The target is a NUMOD4 domain-containing protein from Streptomyces.

Target sequence: MRIGGGDRMSQPVITEEWRKIPGFKPIYEVSNFGEVRSWGHLAQGRTLNVRLHSVTGLPEVRVARKGQRGCRAEYVHKLVALAFPEEEK

Starting nanobody sequence: QVQLQESGGGLVQAGGSLRLSCAASGFSKPILLMGWYRQAPGKEREFVAAISRLGLIYYADSVKGRFTISRDNAKNTVYLQMNSLKPEDTAVYYCAADELGSEEEMDYWGQGTQVTVSS

Computed backbone of the complex, before any changes:
Amino acid sequence: MRIGGGDRMSQPVITEEWRKIPGFKPIYEVSNFGEVRSWGHLAQGRTLNVRLHSVTGLPEVRVARKGQRGCRAEYVHKLVALAFPEEEK
Amino acid sequence: QVQLQESGGGLVQAGGSLRLSCAASGFSKPILLMGWYRQAPGKEREFVAAISRLGLIYYADSVKGRFTISRDNAKNTVYLQMNSLKPEDTAVYYCAADELGSEEEMDYWGQGTQVTVSS
């Protein structure tokens, strides 16, 4: 169990938090646990499939940036960094 | 500029353990991800493990359950505890780090440390 922000009346607990991803279509959210989900018409909050990049071995998901036609592979860890920037320092 | 310093490699018998360390210095931007890759003679470099600033951890299937990656944020140091070592784990192990800017590869690489597992 990780420790993070939480209720000051209880033991610190890291719980899954979902945020929209800056620069990406608002149907996409990423969690602080590294999950990506879509609220697009047919997805209904479904967690996206993760594929491993052939060179880096790191997980990627296919998502669309605002104004982009179609999806492109994006690293999950970079999407998390965009949505949770207060952890950079 | 960022420099990565590996240590902890060596010779060990099969079934043994080693702990690798990698310290990052010279950075001016946050390092999003630190991890380990390995390359055996005649083979392509392969991913081993990585840990993000948020503590998200990734392992290659071949090392799950045997290797543990951890991070000391205060020292900007990443560790790889390697247990139940097999001859197949013999390789040069490279520390790597990624800043938000590279699309295809990790931004920084260490010089490598040799791990040799004898049967």
């Amino acid at each position: 169990m990780r420790i993070g922000g939480g209720d000051r009346m209880s033991q610190p607990v890291i719980t899954e938090e979902w945020r929209k991803i800056p620069g990406f279509k608002p149907i996409y959210e990423v969690s602080n646990f590294g999950e990506v989900r879509s609220w697009g018409h047919l997805a209904q909050g479904r967690t996206l499939n993760v594929r491993l990049h052939s060179v880096t071995g790191l997980p990627e998901v296919r998502v669309a940036r605002k104004g982009q036609r179609g999806c492109r592979a994006e690293y999950v860890h970079k999407l998390v960094a965009l949505a949770f920037p207060e952890e950079e320092k | 500029q960022v420099q990565l310093q590996e240590s902890g490699g060596g010779l060990v018998q099969a079934g043994g353990s080693l702990r690798l360390s990698c310290a990052a210095s010279g950075f001016s931007k946050p390092i999003l991800l630190m991890g380990w890759y390995r390359q055996a003679p005649g083979k392509e470099r392969e991913f081993v493990a990585a840990i993000s600033r948020l503590g998200l951890i990734y392992y290659a299937d071949s090392v799950k359950g045997r290797f543990t990656i951890s991070r000391d944020n205060a020292k900007n140091t990443v560790y790889l505890q390697m247990n139940s070592l097999k001859p197949e784990d013999t390789a040069v192990y490279y520390c790597a780090a990624d800043e938000l800017g590279s699309e295809e590869e990790m931004d920084y690489w260490g010089q490598g440390t040799q791990v040799t597992v004898s049967s």

All structures and binding effects described here are computed, not measured, and may be mistaken.

The first step swaps the binder's Leu32 to Phe, Tyr58 to Arg and Asp98 to Leu. Relative to the reference (the best design so far, here the starting nanobody), this variant is predicted to bind far worse. In the reference, Leu32 rests on target Ala81, Tyr58 lies against target Leu58 and Pro59, and Asp98 hydrogen-bonds to target His77. The variant cannot be placed reliably on the target, and no single swap can be blamed.

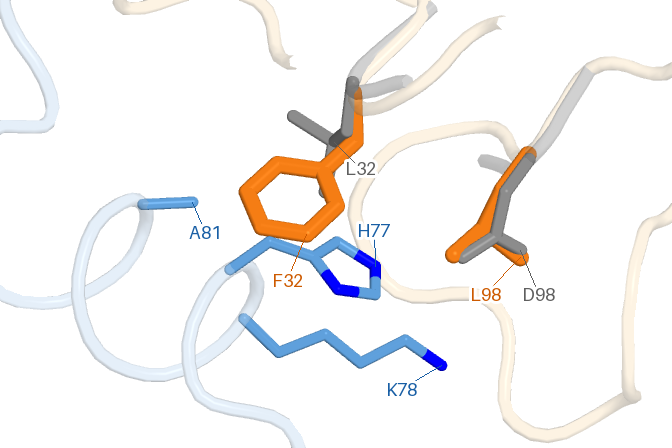
Leu32 to Phe and Asp98 to Leu are overlaid on the reference pose near target His77, Lys78 and Ala81, with old side chains gray, new ones orange and target residues blue. Dashes in these pictures mark polar contacts in a single prediction; a bond that most other predictions lack is treated as absent in the text.

With Ala50 to Asp in CDR2, the binder is expected to bind much less tightly. Ala50 only grazes target Leu58, and the variant has no dependable pose. A likely cause is the cost of burying a charge beside that hydrophobic side chain.

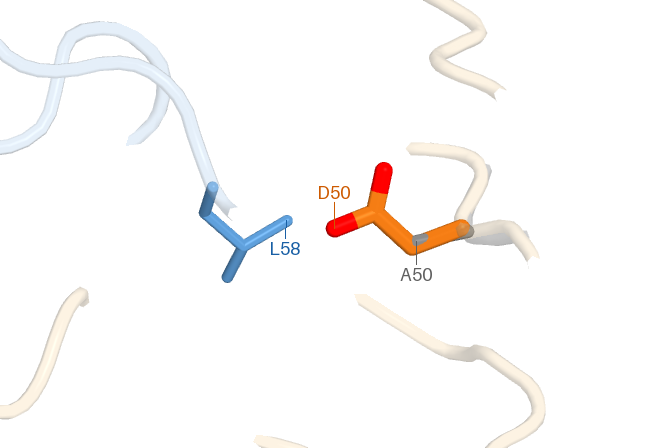
Ala50 to Asp is overlaid on the reference pose beside target Leu58.

In comparison to the reference, the binder carrying Leu56 to Gln in CDR2 shows a predicted loss of affinity. Leu56 sits against target Phe33, Gly34 and Val80, whereas the glutamine variant's placement is uncertain. A polar amide presumably suits this nonpolar patch less well.

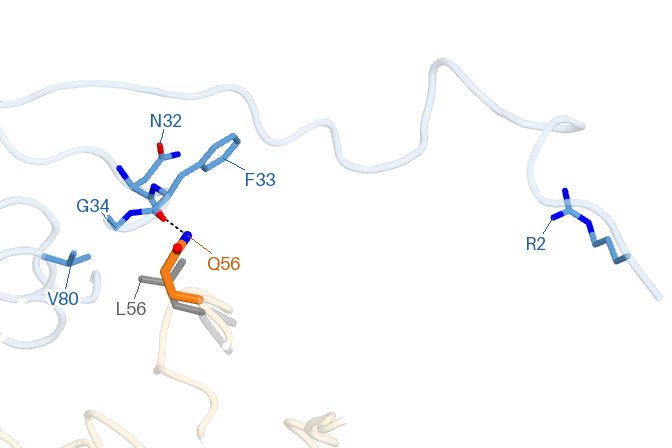
Leu56 to Gln is shown with target Phe33, Gly34 and Val80.

For Tyr58 to Glu in CDR2, the predicted binding outlook is strongly negative. The ring that covers target Leu58 and Pro59 is gone, and no clear binding mode emerges. A carboxylate, which prefers water, is probably a poor partner for these residues.

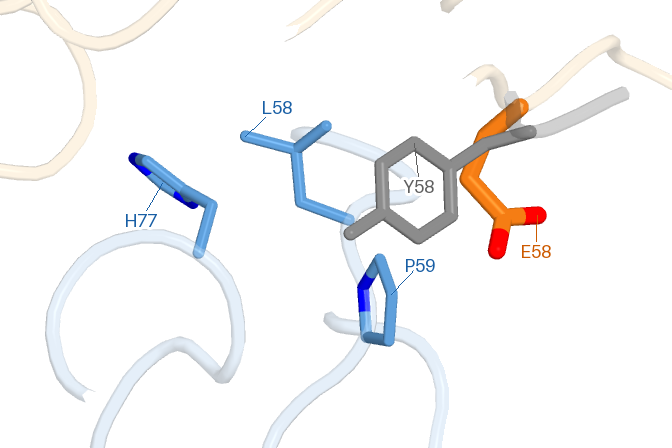
Tyr58 to Glu appears beside target Leu58, Pro59 and His77.

Relative to the reference, a variant combining Leu32 to Asn, Arg53 to Asn and Leu56 to Val is computed to bind far worse. Arg53 only brushes target Glu88, but Leu32 contacts target Ala81 and Leu56 covers the patch around target Phe33. The modelled complex is unreliable. Reduced hydrophobic contact is a plausible cause, although this step does not separate the swaps.

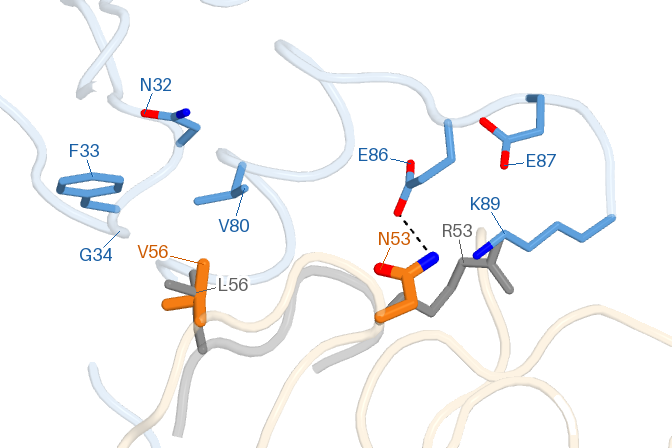
Leu56 to Val and Arg53 to Asn are shown with target Phe33, Gly34, Val80 and Glu87.

With Leu33 to Thr, Leu54 to Tyr and Glu99 to Tyr, binding is expected to be much weaker. In the reference, Leu33 of CDR1 meets target Leu58 and His77, Leu54 of CDR2 meets target Phe84, and Glu99 of CDR3 has no consistent partner. The variant lacks a trustworthy pose, leaving each swap's share unknown.

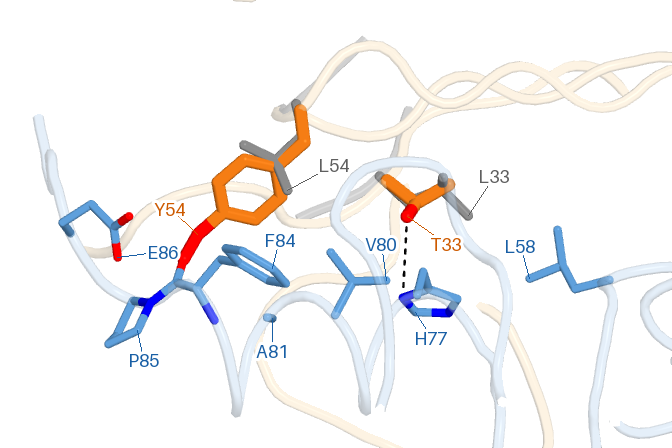
Leu54 to Tyr and Leu33 to Thr are drawn with target Leu58, His77 and Phe84.

Compared with the reference, the binder carrying Tyr58 to Met shows a loss of computed affinity. No well-defined arrangement replaces the tyrosine's contacts with target Leu58 and Pro59. The predicted penalty is milder than with glutamate, suggesting that hydrophobicity helps here but that a flexible chain cannot stand in for the flat ring.

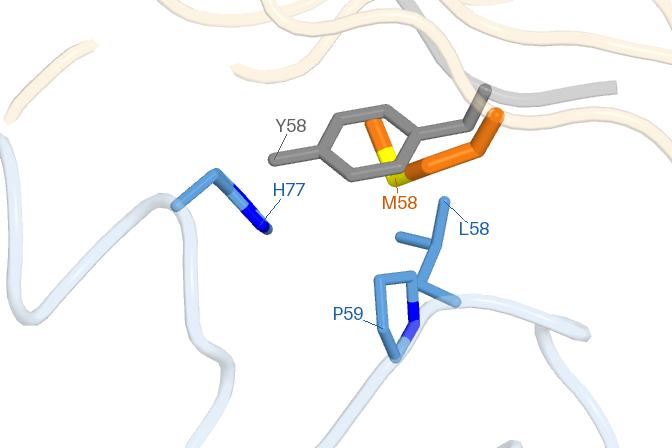
Tyr58 to Met is shown against target Leu58, Pro59 and His77.

For Asp98 to Glu in CDR3, the predicted binding outlook is positive. Glu98 keeps the hydrogen bond to target His77, now also packs against that residue, and forms a salt bridge with target Lys78. The backbone of binder Glu104 gains a hydrogen bond to the same lysine. The extra methylene apparently gives the carboxylate the reach it needs, and this variant becomes the reference.

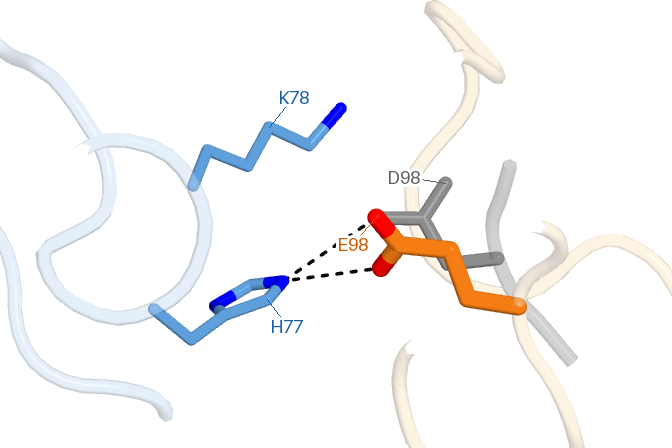
Asp98 to Glu is shown with target His77 and Lys78.

Relative to the new reference, the Tyr58 to Asp variant is predicted to bind far worse. Tyr58 here contacts target His77 as well as Leu58 and Pro59, and with aspartate the binder finds no convincing position. As with glutamate, the likely problem is a charge replacing a broad packing surface.

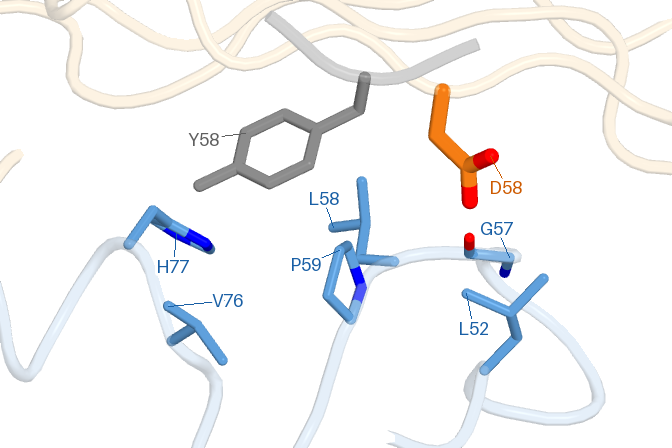
Tyr58 to Asp appears among target Gly57, Leu58, Pro59 and His77.

With Arg53 to Leu in CDR2, the binder is expected to bind more tightly. In the current reference Arg53 forms a salt bridge with target Glu87. Leu53 instead lies against target Glu88, and binder Leu56 gains contact with target His77. Salt bridges exposed to water often contribute little, so the added packing may outweigh the lost charge pair. The swap joins Glu98 in the reference.

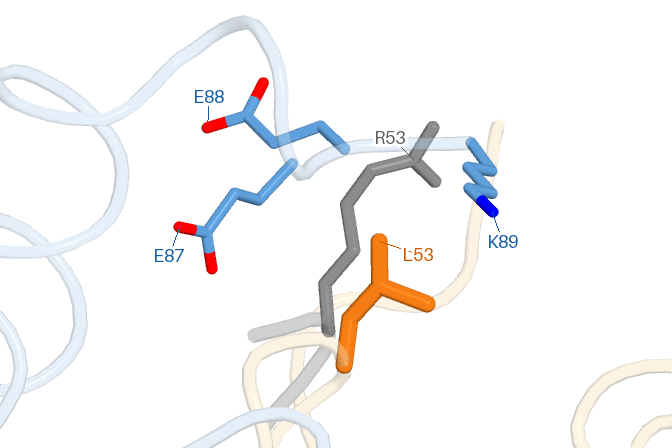
Arg53 to Leu is drawn beside target Glu87, Glu88 and Lys89.

In comparison to the reference, the binder carrying Ala50 to Val, Gly55 to Ser and Leu100 to Lys shows a large predicted loss of affinity. Val50 presses on target Leu58, which alanine only grazed, and Ser55 brushes target Met1, where glycine had no regular partner. Lys100 retains the leucine's packing against target Glu88 and adds a salt bridge to it. These contacts do not explain the loss.

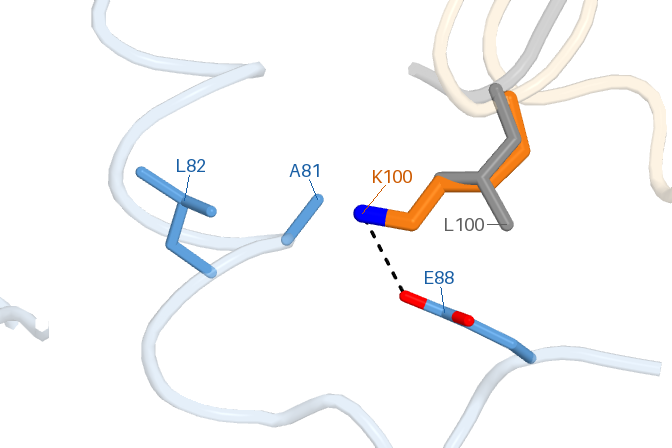
Leu100 to Lys is shown with target Ala81, Leu82 and Glu88.

For Leu33 to Asn, the modelled effect on binding is strongly negative. Leu33 nestles against target Leu58 and His77, while the asparagine variant cannot be positioned with confidence. The site seems to need a sizeable nonpolar side chain, which also fits the earlier step containing Thr33.

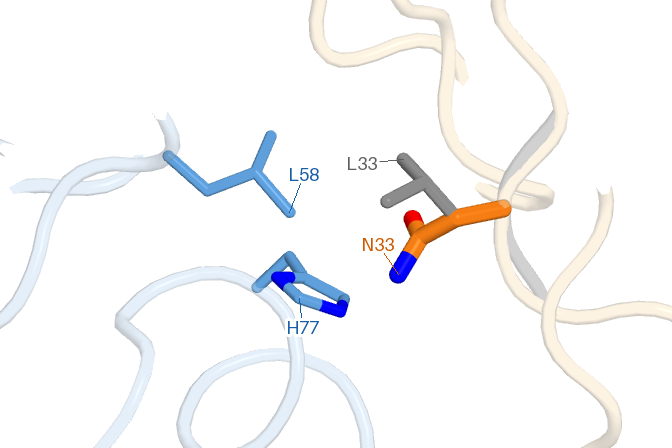
Leu33 to Asn is overlaid on the reference pose near target Leu58 and His77.

Relative to the reference, the Leu53 to Asn variant is predicted to bind worse. Packing against target Glu88 gives way to glancing contact with it and neighbouring Glu87, and binder Leu56 loses its contact with target His77. This supports the inference that leucine helps through packing, beyond simply removing the arginine.

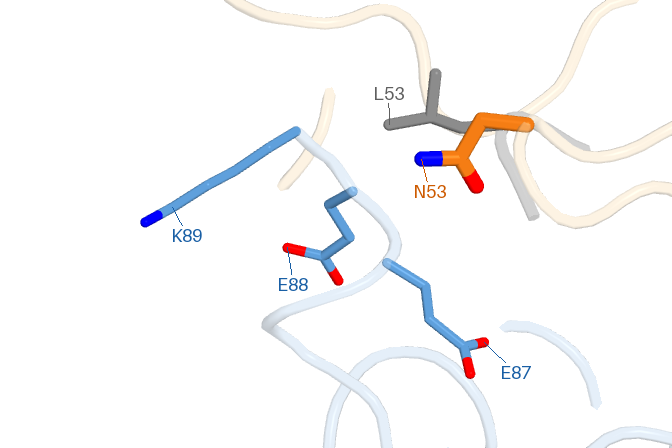
Leu53 to Asn appears beside target Glu87, Glu88 and Lys89.

With Glu98 to Ser, the binder is expected to bind far less tightly. Glu98 engages target His77 and Lys78, and without it the pose becomes uncertain. Serine has no charge to pair with the lysine and is probably too short to preserve the other contacts.

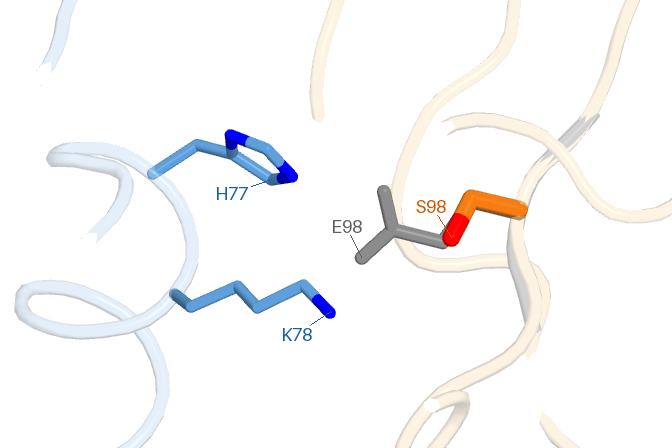
Glu98 to Ser is overlaid on the reference pose beside target His77 and Lys78.

Compared with the reference, the binder carrying Leu54 to Gly shows essentially no change in predicted affinity. Leu54 leans on target Glu87 in this reference, whereas Gly54 only skims target Glu87 and Glu88. Binder Leu53 gains contact with target Lys89, which may compensate. The reference keeps Leu54.

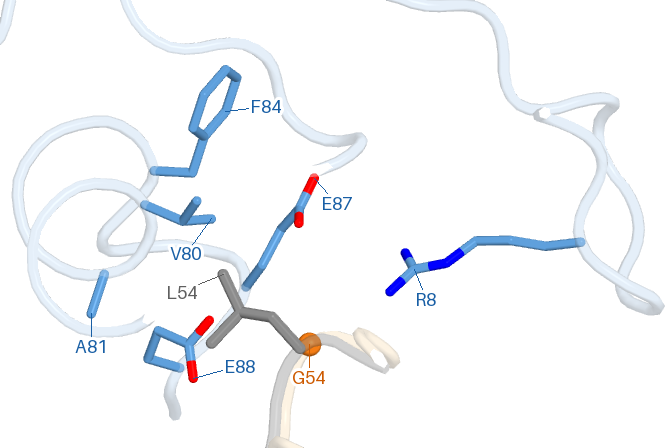
Leu54 to Gly is drawn with target Val80, Ala81, Phe84, Glu87 and Glu88.

For Pro30 to Ser in CDR1 together with Glu103 to Pro and Glu105 to Ala in CDR3, the predicted binding outlook is positive. Ser30 loses the proline's faint contact with target Lys89, and position 103 only brushes target Lys78 before and after. Ala105 still rests on target Tyr75, but gives up the glutamate's hydrogen bond to it and its contact with target Thr56. The contacts do not account for the gain. Proline may stiffen CDR3, or shedding charges may ease burial of the loop, but no swap is isolated. All three are carried forward.

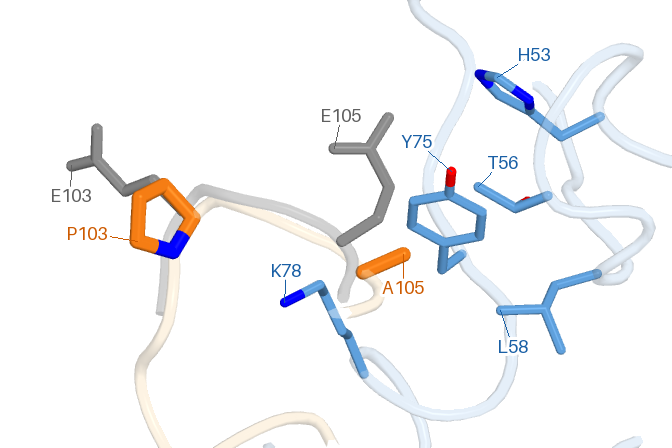
Glu105 to Ala and Glu103 to Pro are shown with target Thr56, Tyr75 and Lys78.

The best design of the series differs from the start by Pro30 to Ser, Arg53 to Leu, Asp98 to Glu, Glu103 to Pro and Glu105 to Ala. It is predicted to bind far better than the starting nanobody, and its interface is modelled with confidence.

Final sequence: QVQLQESGGGLVQAGGSLRLSCAASGFSKSILLMGWYRQAPGKEREFVAAISLLGLIYYADSVKGRFTISRDNAKNTVYLQMNSLKPEDTAVYYCAAEELGSPEAMDYWGQGTQVTVSS

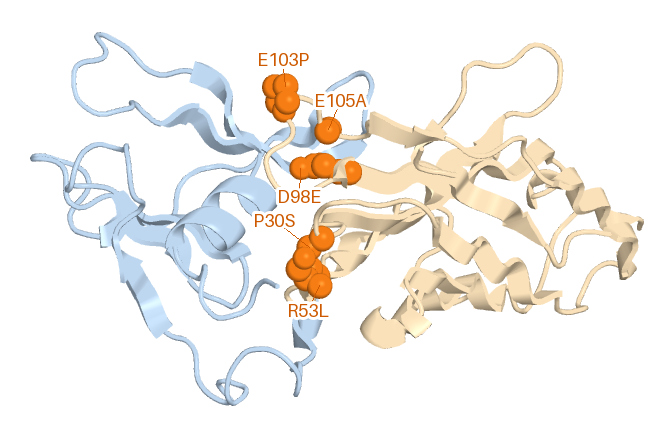
The final complex is shown with the target pale blue, the binder pale orange and the side chains that differ from the start as orange spheres.

The predictions favor a binder that covers the target's nonpolar surface and reaches its His77 and Lys78 with an acid. At binder position 98, glutamate serves better than aspartate and far better than serine. The CDR3 backbone at Ser102 and Glu104 also hydrogen-bonds to target Lys78.

Around target Leu58, Pro59 and His77, the preferred binder residues are hydrophobic Leu33, aromatic Tyr58 and small, uncharged Ala50, while binder Leu56 suits the patch formed by target Phe33, Gly34 and Val80. Leucine is also the best residue tried at position 53, despite the acidic target residues nearby, and position 54 tolerates losing its side chain. Binder Leu32, Leu100 and Ala105 and framework Tyr37 and Phe47 complete the interface, although no step tests them individually.

The predictions argue against polar replacements for the binder's Leu33, Leu53 and Leu56, against acids at positions 50 and 58, and against giving up the ring of Tyr58. An added salt bridge or hydrogen bond does not by itself signal better predicted binding.